Fitting an antibody to a LytTR-type domain

How does a binder grip a surface where greasy side chains lie right beside charged ones? That was the problem posed by this largely β-stranded site on a Sphingobacterium HTH LytTR-type domain-containing protein. Covering nonpolar groups is generally favorable, but charges and backbone groups that lose their water need new partners.

The target sequence was: MNTILISHLFVEEGKRLRRIAVQDIRYLKAAGDYTVIYLDKGEFVSSSGIGSIERKLDPSRFMRVHRSFIVNLEHIDACHRDIGRLYLIMKNGQQIGVGKRYMHQIKSLIL

The starting antibody Fv was: VH: QVQLVQSGAEVKKPGASVKVSCKAFGYTLTSGSIHWVRQAPGQGLEWVGWIYPRGNIANYAQKFQGRVTMTRDTSISTAYMELSRLRSDDTAVYYCARRDYNLDALDIWGQGTMVTVSS VL: DIQMTQSPSSVSASVGDRVTIACRASESILNQLNWYQQRPGKAPQLLIYATSRLHSGVPSRFSGSGSGTDFTLTINSLQPEDFATYYCQQNFDGRLTFGGGTKLEIK

Co-folded model of the target and the binder:
């Protein structure tokens, strides 16, 4: 059985497929009919919806944290709790809000 | 010296089309998306759409769907916005702006291109 | 589309004053809100991103706060160069919308 971690994915770029490194993906964000894939150096846009992309991602590495966000767990620096809110601080300082229905997934990571 | 330089002012008649260029200097055009924003005289900012130059993917505001086309030529580091079937209420300054993916904000703006639509 | 309502539409203030500008989103946009400054006859310039983060080179007298649907821009100790129109803008859903703008006039 091949259990080796997938290290690269392909994103459609016109008639070509662009190879991207999974470790470089910080998070994914829904943008209307598209999904924007944010990397350490740049971005890519997929014509696939965020739910479709979620099913293709390794759940040990990526977590859906909001109806509009999937994060790479390796790129999370901290989780901040405020009154009625939970948000992630990414290693680059960006903040991503955790949706109410997704909070249990983040809490499952707390020791 | 990162900048976006746009083509010059245009005067058009109703029913015509206009194509505005936006040339990038000091950075790689394909590193992020270009947004187009317009501003009618004395009015606020209105988003027209964006293009992702690397994938040649564009997304338009619903108001402009069917009348606007955004393209690019990466060999000359230039993005384009074409607006067809012009009306007098399309008279505006049209800006291109780069979205910085780290900031998720429009950090570099072109100087604007005045498009006047009059009979 | 997410509607951005900005108030006031204009304000007159003196040098040294503190000015607060409000921006309300029609639905939660988390912290996905940016502020732009537009001086007369110029293109807009990025001022604040992610609700509260100052863009490079922006003076510390500018600050942003808020979350969800309610956001504010504050200018402490207003300077003559702050005469401009200010716009909020959401980037939550990939279809950007701007507030209507607030024209700041300095007496």
């Amino acid at each position: 059985m091949n259990t080796i971690l997938i290290s690269h994915l392909f994103v459609e770029e016109g008639k070509r497929l662009r190879r991207i490194a999974v470790q470089d993906i910080r998070y994914l964000k829904a943008a209307g009919d598209y999904t924007v894939i944010y990397l350490d150096k740049g971005e890519f846009v997929s014509s696939s919806g965020i739910g479709s992309i979620e099913r293709k991602l390794d759940p040990s590495r990526f977590m859906r944290v909001h109806r509009s966000f999937i994060v790479n767990l390796e790129h999370i620096d901290a989780c901040h709790r405020d009154i009625g809110r939970l948000y992630l601080i990414m290693k680059n300082g960006q903040q991503i809000g955790v949706g109410k229905r997704y909070m249990h997934q983040i809490k499952s990571l707390i020791l | 010296q990162v900048q976006l330089v746009q083509s010059g002012a245009e005067v058009k008649k109703p029913g015509a089309s206009v194509k505005v260029s936006c040339k990038a200097f000091g950075y790689t055009l394909t590193s992020g998306s270009i947004h187009w924003v317009r501003q009618a005289p004395g009015q606020g900012l209105e988003w027209v759409g964006w293009i992702y130059p690397r994938g040649n993917i564009a997304n338009y505001a619903q108001k402009f769907q069917g009348r606007v086309t955004m393209t690019r030529d990466t060999s000359i580091s230039t993005a384009y916005m074409e607006l067809s079937r012009l009306r007098s209420d399309d008279t505006a300054v049209y800006y291109c702006a780069r979205r910085d993916y780290n900031l998720d904000a429009l950090d570099i703006w072109g100087q604007g291109t005045m498009v006047t639509v009059s009979s | 589309d997410i509607q951005m309502t900005q108030s006031p539409s204009s304000v007159s203030a003196s040098v040294g004053d503190r000015v607060t500008i409000a921006c309300r989103a029609s639905e939660s946009i988390l912290n996905q809100l940016n502020w732009y400054q537009q001086r007369p006859g110029k293109a807009p310039q990025l001022l604040i991103y992610a609700t509260s983060r100052l863009h490079s080179g922006v003076p510390s007298r500018f600050s942003g706060s808020g979350s969800g649907t309610d956001f504010t821009l504050t200018i402490n100790s207003l300077q003559p160069e702050d005469f401009a129109t200010y716009y909020c803008q959401q980037n939550f859903d990939g279809r950007l919308t701007f507030g209507g703008g607030t024209k700041l006039e300095i007496k």

Binder residues carry H: for the heavy chain or L: for the light, target residues carry no prefix, and numbering is sequential along each chain. All the structures and binding changes I describe were computed predictions, not observations. Each mutant was built on and compared with the best design so far, the template.

With L:aspartate 93 to leucine and L:glycine 94 to leucine, the binder's predicted hold on the target loosened. In CDR-L3, L:Asp93 had made a backbone-to-backbone hydrogen bond with Gly32, while L:Gly94 grazed Ala31. The mutant could not be placed reliably, so crowding by the leucines was only a possible explanation.

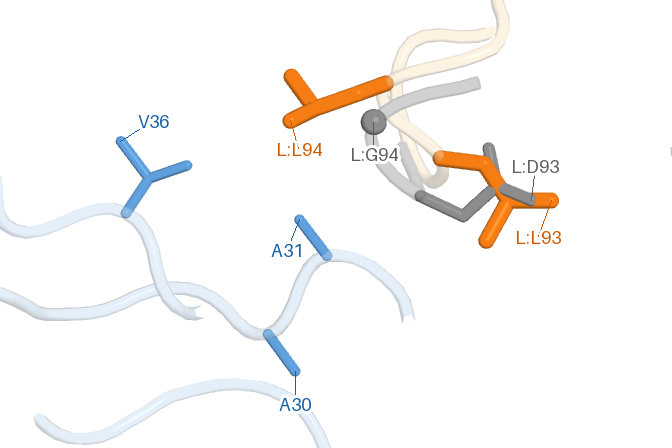
L:aspartate 93 to leucine and L:glycine 94 to leucine, old side chains gray and new orange, with target residues Ala30, Ala31 and Val36 in blue. Only one of the repeated predictions is pictured each time, with dashes for its possible hydrogen bonds; the text follows the consensus of the predictions, so the two can differ.

My guess from the modelling was that H:glycine 55 to glutamine with H:isoleucine 57 to leucine strengthened binding. Where glycine had only skimmed the target from CDR-H2, glutamine hydrogen-bonded to the backbones of Glu12 and Val45 and lay against Phe44 and Val45. H:Leu57 kept Val45 but lost Tyr34. The glutamine's reach plausibly helped, though it was not tested alone. This mutant became the template.

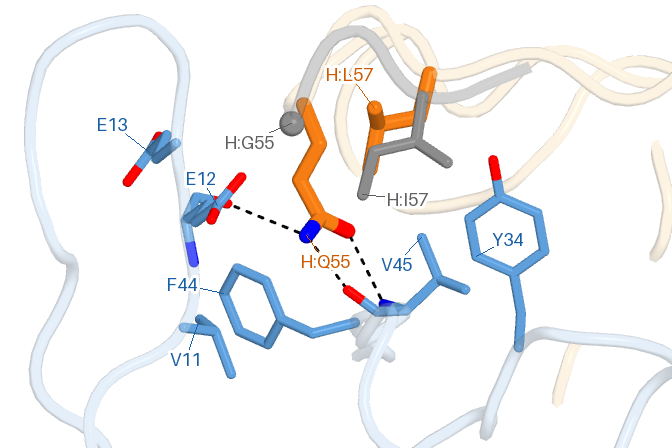
H:glycine 55 to glutamine and H:isoleucine 57 to leucine, with Glu12, Tyr34, Phe44 and Val45.

For the H:tyrosine 52 to glycine mutant, expected binding was far weaker than the template's. This CDR-H2 ring had rested on Glu43 and Val45, and without it no dependable binding arrangement emerged. Glycine probably left a gap and may also have slackened the loop.

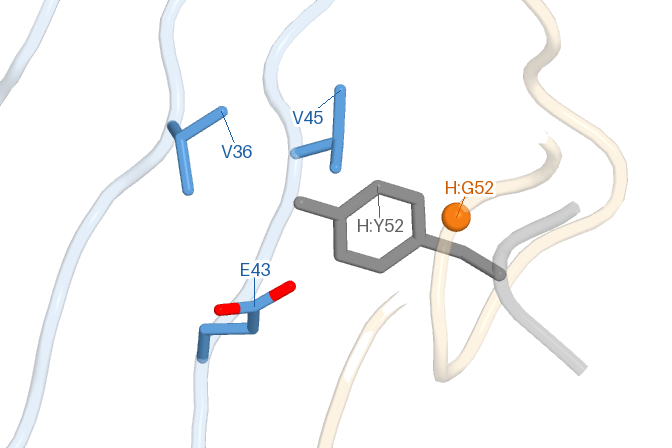
H:tyrosine 52 to glycine, with Val36, Glu43 and Val45.

When H:arginine 54 to aspartate and L:asparagine 31 to tyrosine were introduced, predicted binding weakened. The arginine had leaned on Glu13 and Phe44 despite the like charge of Arg18. Aspartate formed a salt bridge with Arg18, but gave up that packing and faced the negative Glu13. In CDR-L1, L:Tyr31 gained a hydrogen bond to Arg85 and contact with Tyr87, while heavy-chain hydrogen bonds elsewhere disappeared. The losses apparently outweighed the gains.

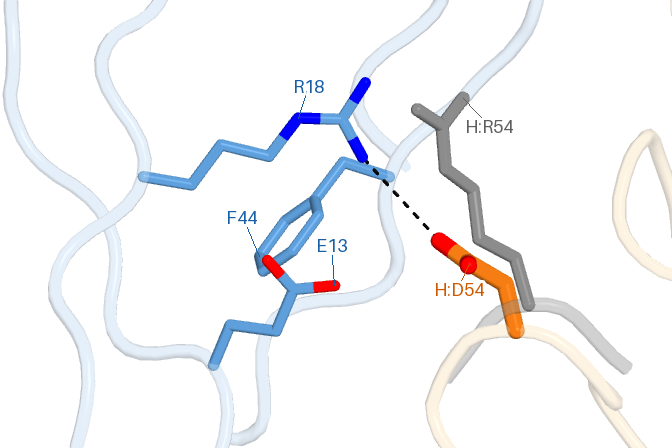
H:arginine 54 to aspartate, with Glu13, Arg18 and Phe44.

Computed binding, given H:glutamine 55 to glutamate and L:leucine 30 to isoleucine, stayed about level. Glutamate kept the packing and backbone hydrogen bond at Val45 but let go of Glu12 and Phe44. In CDR-L1, isoleucine retained Gly97 but lost His66 and Phe69. New hydrogen bonds from CDR-H2 to Glu43 and Tyr34 may have compensated. The template was kept.

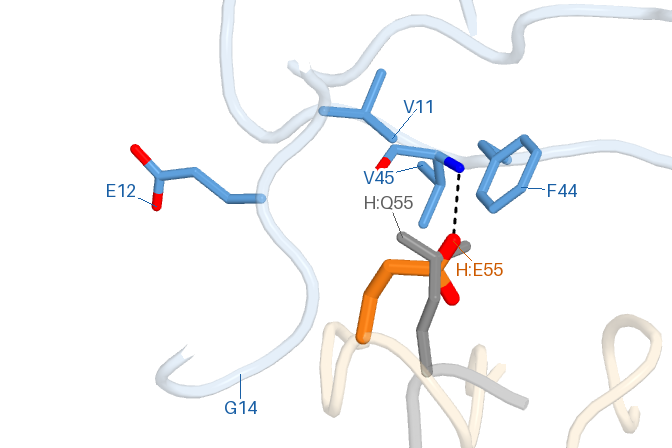
H:glutamine 55 to glutamate, with Glu12, Phe44 and Val45.

With H:tyrosine 101 to isoleucine and L:glutamate 27 to glutamine, the modelled grip slackened. The CDR-H3 tyrosine had covered Tyr38 and the stretch from Asp40 to Glu43. Isoleucine covered less and lost the hydrogen bonds to the Asp40 and Gly42 backbones. Neutral L:Gln27 meanwhile forfeited the salt bridge from CDR-L1 to Arg67. Either loss could have mattered.

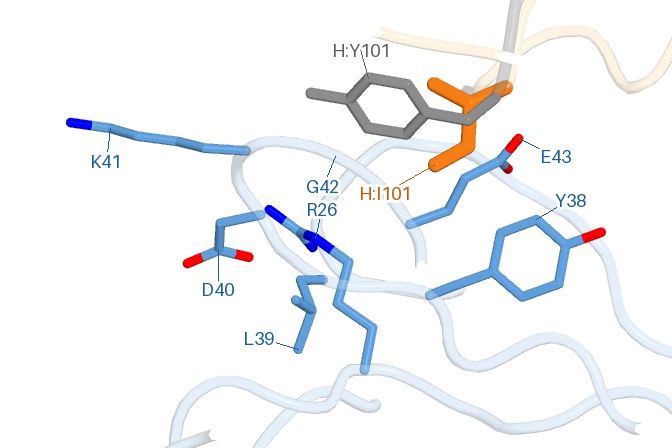
H:tyrosine 101 to isoleucine, with Tyr38, Asp40, Lys41, Gly42 and Glu43.

My reading of the prediction was that H:arginine 54 to tyrosine weakened binding. Tyrosine still lay against Glu13 and Phe44, and it exchanged the repulsion from Arg18 for packing and a hydrogen bond. These local contacts did not explain the result, although farther away L:Ser67 lost its packing with Arg85, and L:Phe92 with Arg67.

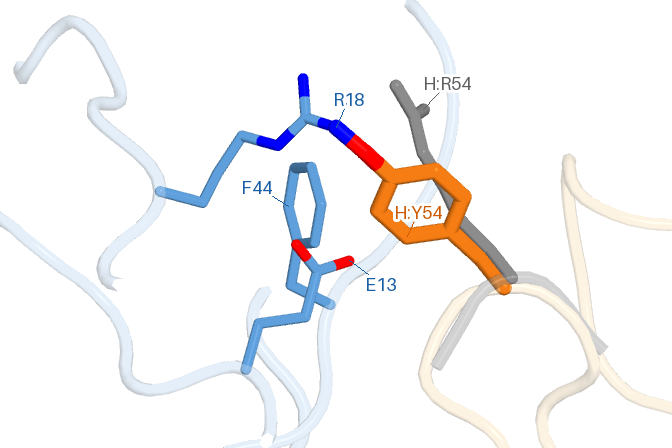
H:arginine 54 to tyrosine, with Glu13, Arg18 and Phe44.

For the mutant combining H:glycine 32 to methionine and H:leucine 57 to isoleucine, expected binding was stronger than the template's. Methionine in CDR-H1 only brushed Glu43, as glycine had. The returning isoleucine reached Tyr34 as well as Val45, so its branching may have suited that patch better. Some contacts elsewhere lapsed, and neither replacement could be credited alone. Both were carried forward.

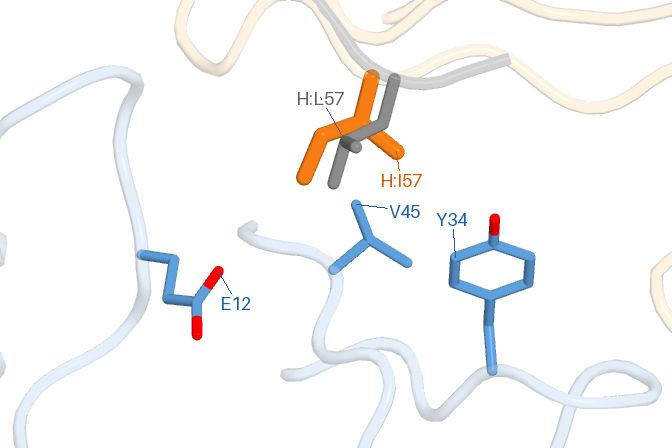
H:leucine 57 to isoleucine, with Glu12, Tyr34 and Val45.

When H:tyrosine 52 to asparagine and H:glutamine 55 to tyrosine went in, predicted binding weakened sharply. The original pair had covered the strand from Glu43 to Val45, and the mutant had no trustworthy placement. A ring at H:55 apparently could not make up for removing both the ring at H:52 and the glutamine's amide.

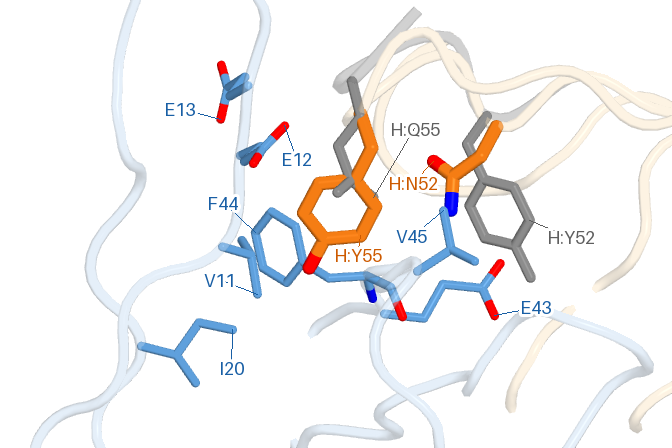
H:tyrosine 52 to asparagine and H:glutamine 55 to tyrosine, laid onto the template's pose, with Glu12, Glu43, Phe44 and Val45.

Computed binding, given H:glutamine 55 to alanine and H:arginine 99 to leucine, dropped steeply. Alanine's side chain could not supply the hydrogen bonds to Glu12 and Val45, nor leucine the salt bridge from CDR-H3 to Glu43. Leaving that acid without a countercharge could have been costly, but the complex was too uncertain to show this.

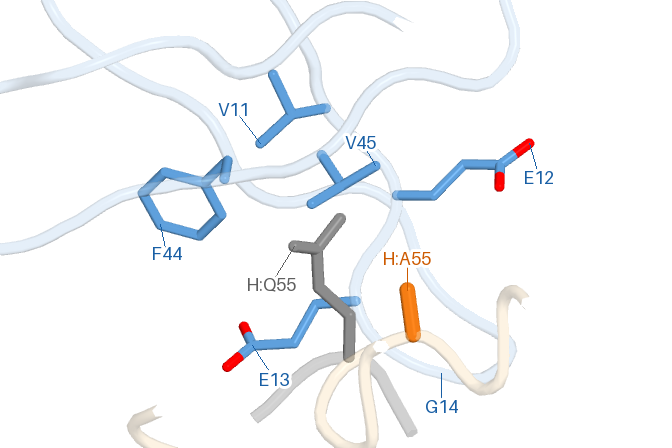
H:glutamine 55 to alanine, with Glu12, Phe44 and Val45.

With H:tryptophan 50 to leucine and H:aspartate 104 to tyrosine, the predicted hold loosened. In CDR-H2, leucine fell short of Tyr34, which the larger tryptophan had reached. In CDR-H3, tyrosine found contacts with Tyr27, Tyr38 and Gln94, but surrendered aspartate's salt bridge to Lys29 and hydrogen bond to Tyr38. L:Gln32 also released Lys29. A new hydrogen bond from the L:Phe92 backbone to that lysine was seemingly poor compensation.

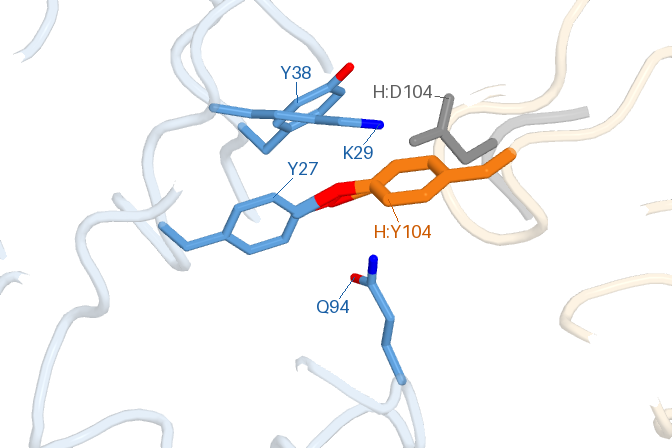
H:aspartate 104 to tyrosine, with Tyr27, Lys29, Tyr38 and Gln94.

My expectation from the calculation was that H:tyrosine 52 to isoleucine with H:asparagine 102 to aspartate greatly weakened binding. Isoleucine held Val45 but lost Glu43. The CDR-H3 aspartate looked well matched, gaining a salt bridge to Arg26 and hydrogen bonds with Asn92 and Gln94, yet H:Tyr101 slipped off Glu43 and H:Asp104 lost its bond to Tyr38. Given the earlier glycine mutant, I suspected the missing ring.

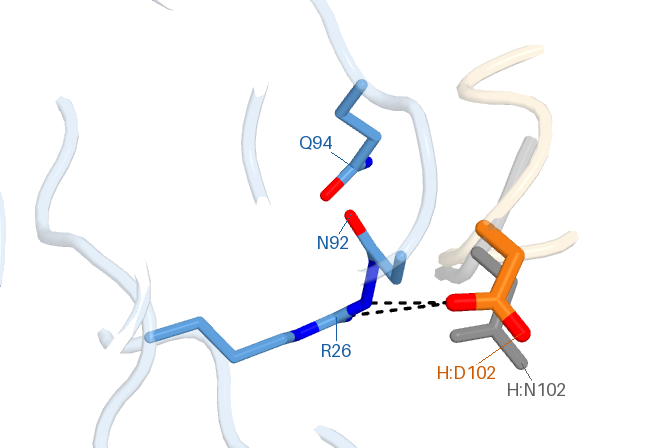
H:asparagine 102 to aspartate, with Arg26, Asn92 and Gln94.

For H:glutamine 55 to tyrosine with L:arginine 95 to serine, expected binding was far below the template's. No reliable complex was obtained. L:Arg95 had made no lasting target contact, which suggested that a bulky ring fitted badly where glutamine had met the target's backbone. The arginine might, however, have supported CDR-L3 itself.

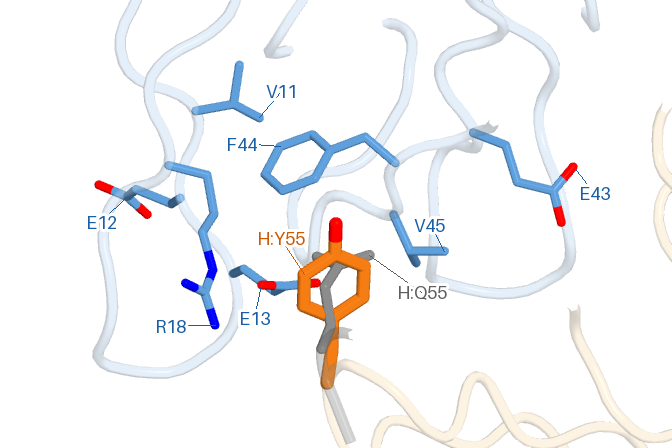
H:glutamine 55 to tyrosine, with Glu12, Glu13, Phe44 and Val45.

When L:phenylalanine 92 to leucine was introduced, predicted binding improved. The CDR-L3 ring had touched His66 and Ser68, whereas leucine touched only His66. Across the interface, though, H:Tyr52 gained Val36, H:Arg54 regained Glu13, and H:Arg99 recovered its hydrogen bond to Tyr38. The smaller side chain may have let the heavy chain settle more snugly. This mutant became the template.

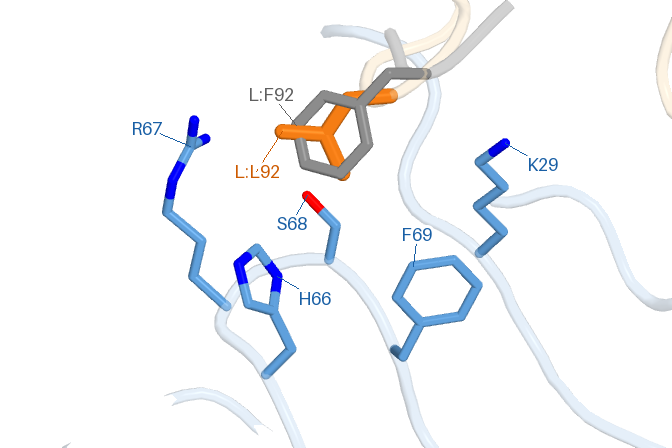
L:phenylalanine 92 to leucine, with His66, Arg67, Ser68 and Phe69.

Modelled binding, given L:arginine 53 to histidine, stayed roughly level. Arginine in CDR-L2 had merely skirted Gly93, and histidine did the same at Gln95, so the position probably contributed little. The template kept its arginine.

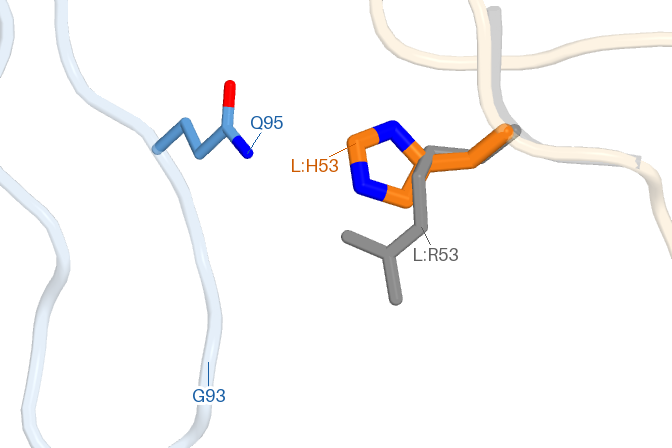
L:arginine 53 to histidine, with Gly93 and Gln95.

With H:serine 33 to threonine and H:tyrosine 101 to glutamine, the computed hold weakened. Threonine in CDR-H1, like serine, hardly met Glu43. Glutamine preserved contact with Tyr38 and the hydrogen bond to the Gly42 backbone but no longer lay against Glu43, and H:Tyr52 lost Val36. Hydrogen bonding, even with new bonds to Gln94 and Glu43, seemed not to replace a broad ring.

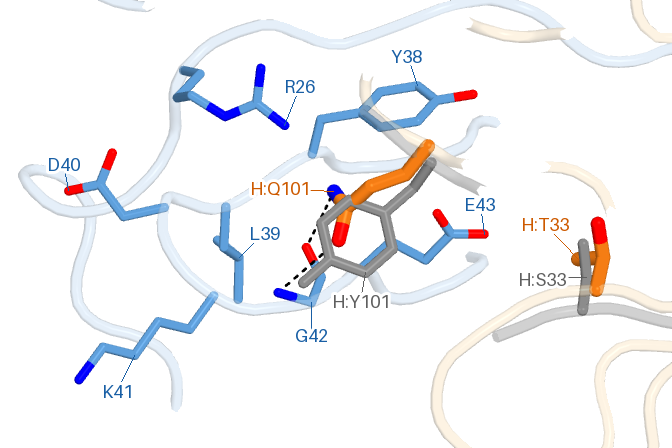
H:serine 33 to threonine and H:tyrosine 101 to glutamine, with Tyr38, Gly42 and Glu43.

The best design overall carried H:glycine 32 to methionine, H:glycine 55 to glutamine and L:phenylalanine 92 to leucine, with H:57 back at isoleucine. It was predicted to bind far better than the start, through a confidently modelled interface.

Its sequence was: VH: QVQLVQSGAEVKKPGASVKVSCKAFGYTLTSMSIHWVRQAPGQGLEWVGWIYPRQNIANYAQKFQGRVTMTRDTSISTAYMELSRLRSDDTAVYYCARRDYNLDALDIWGQGTMVTVSS VL: DIQMTQSPSSVSASVGDRVTIACRASESILNQLNWYQQRPGKAPQLLIYATSRLHSGVPSRFSGSGSGTDFTLTINSLQPEDFATYYCQQNLDGRLTFGGGTKLEIK

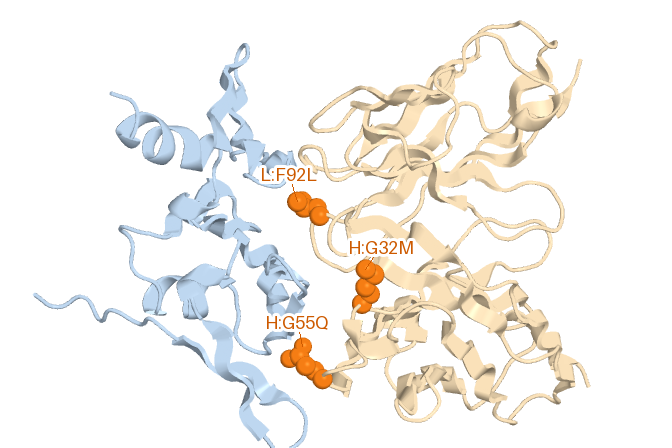
The whole final complex, target pale blue and binder pale orange, with side chains that differ from the start as orange spheres.

So what did this target want? The predictions favored aromatic cover around Glu43, most clearly from H:Tyr52 and probably from H:Tyr101 too. They favored a slender polar side chain at H:55, glutamine or perhaps glutamate, reaching the Val45 backbone, with H:Arg54 against Phe44 and nonpolar H:Trp50 and H:Ile57 against Tyr34. At L:92, leucine was preferred to phenylalanine.

They also favored keeping the charge pairs of H:Arg99 with Glu43, H:Asp104 with Lys29 and L:Glu27 with Arg67, although each was tested only alongside another replacement. They argued against removing the heavy chain's contacting rings, placing tyrosine at H:54 or H:55, or putting leucines at both L:93 and L:94. Above all, they favored keeping the strand from Glu43 to Val45 covered, even over gaining a salt bridge elsewhere.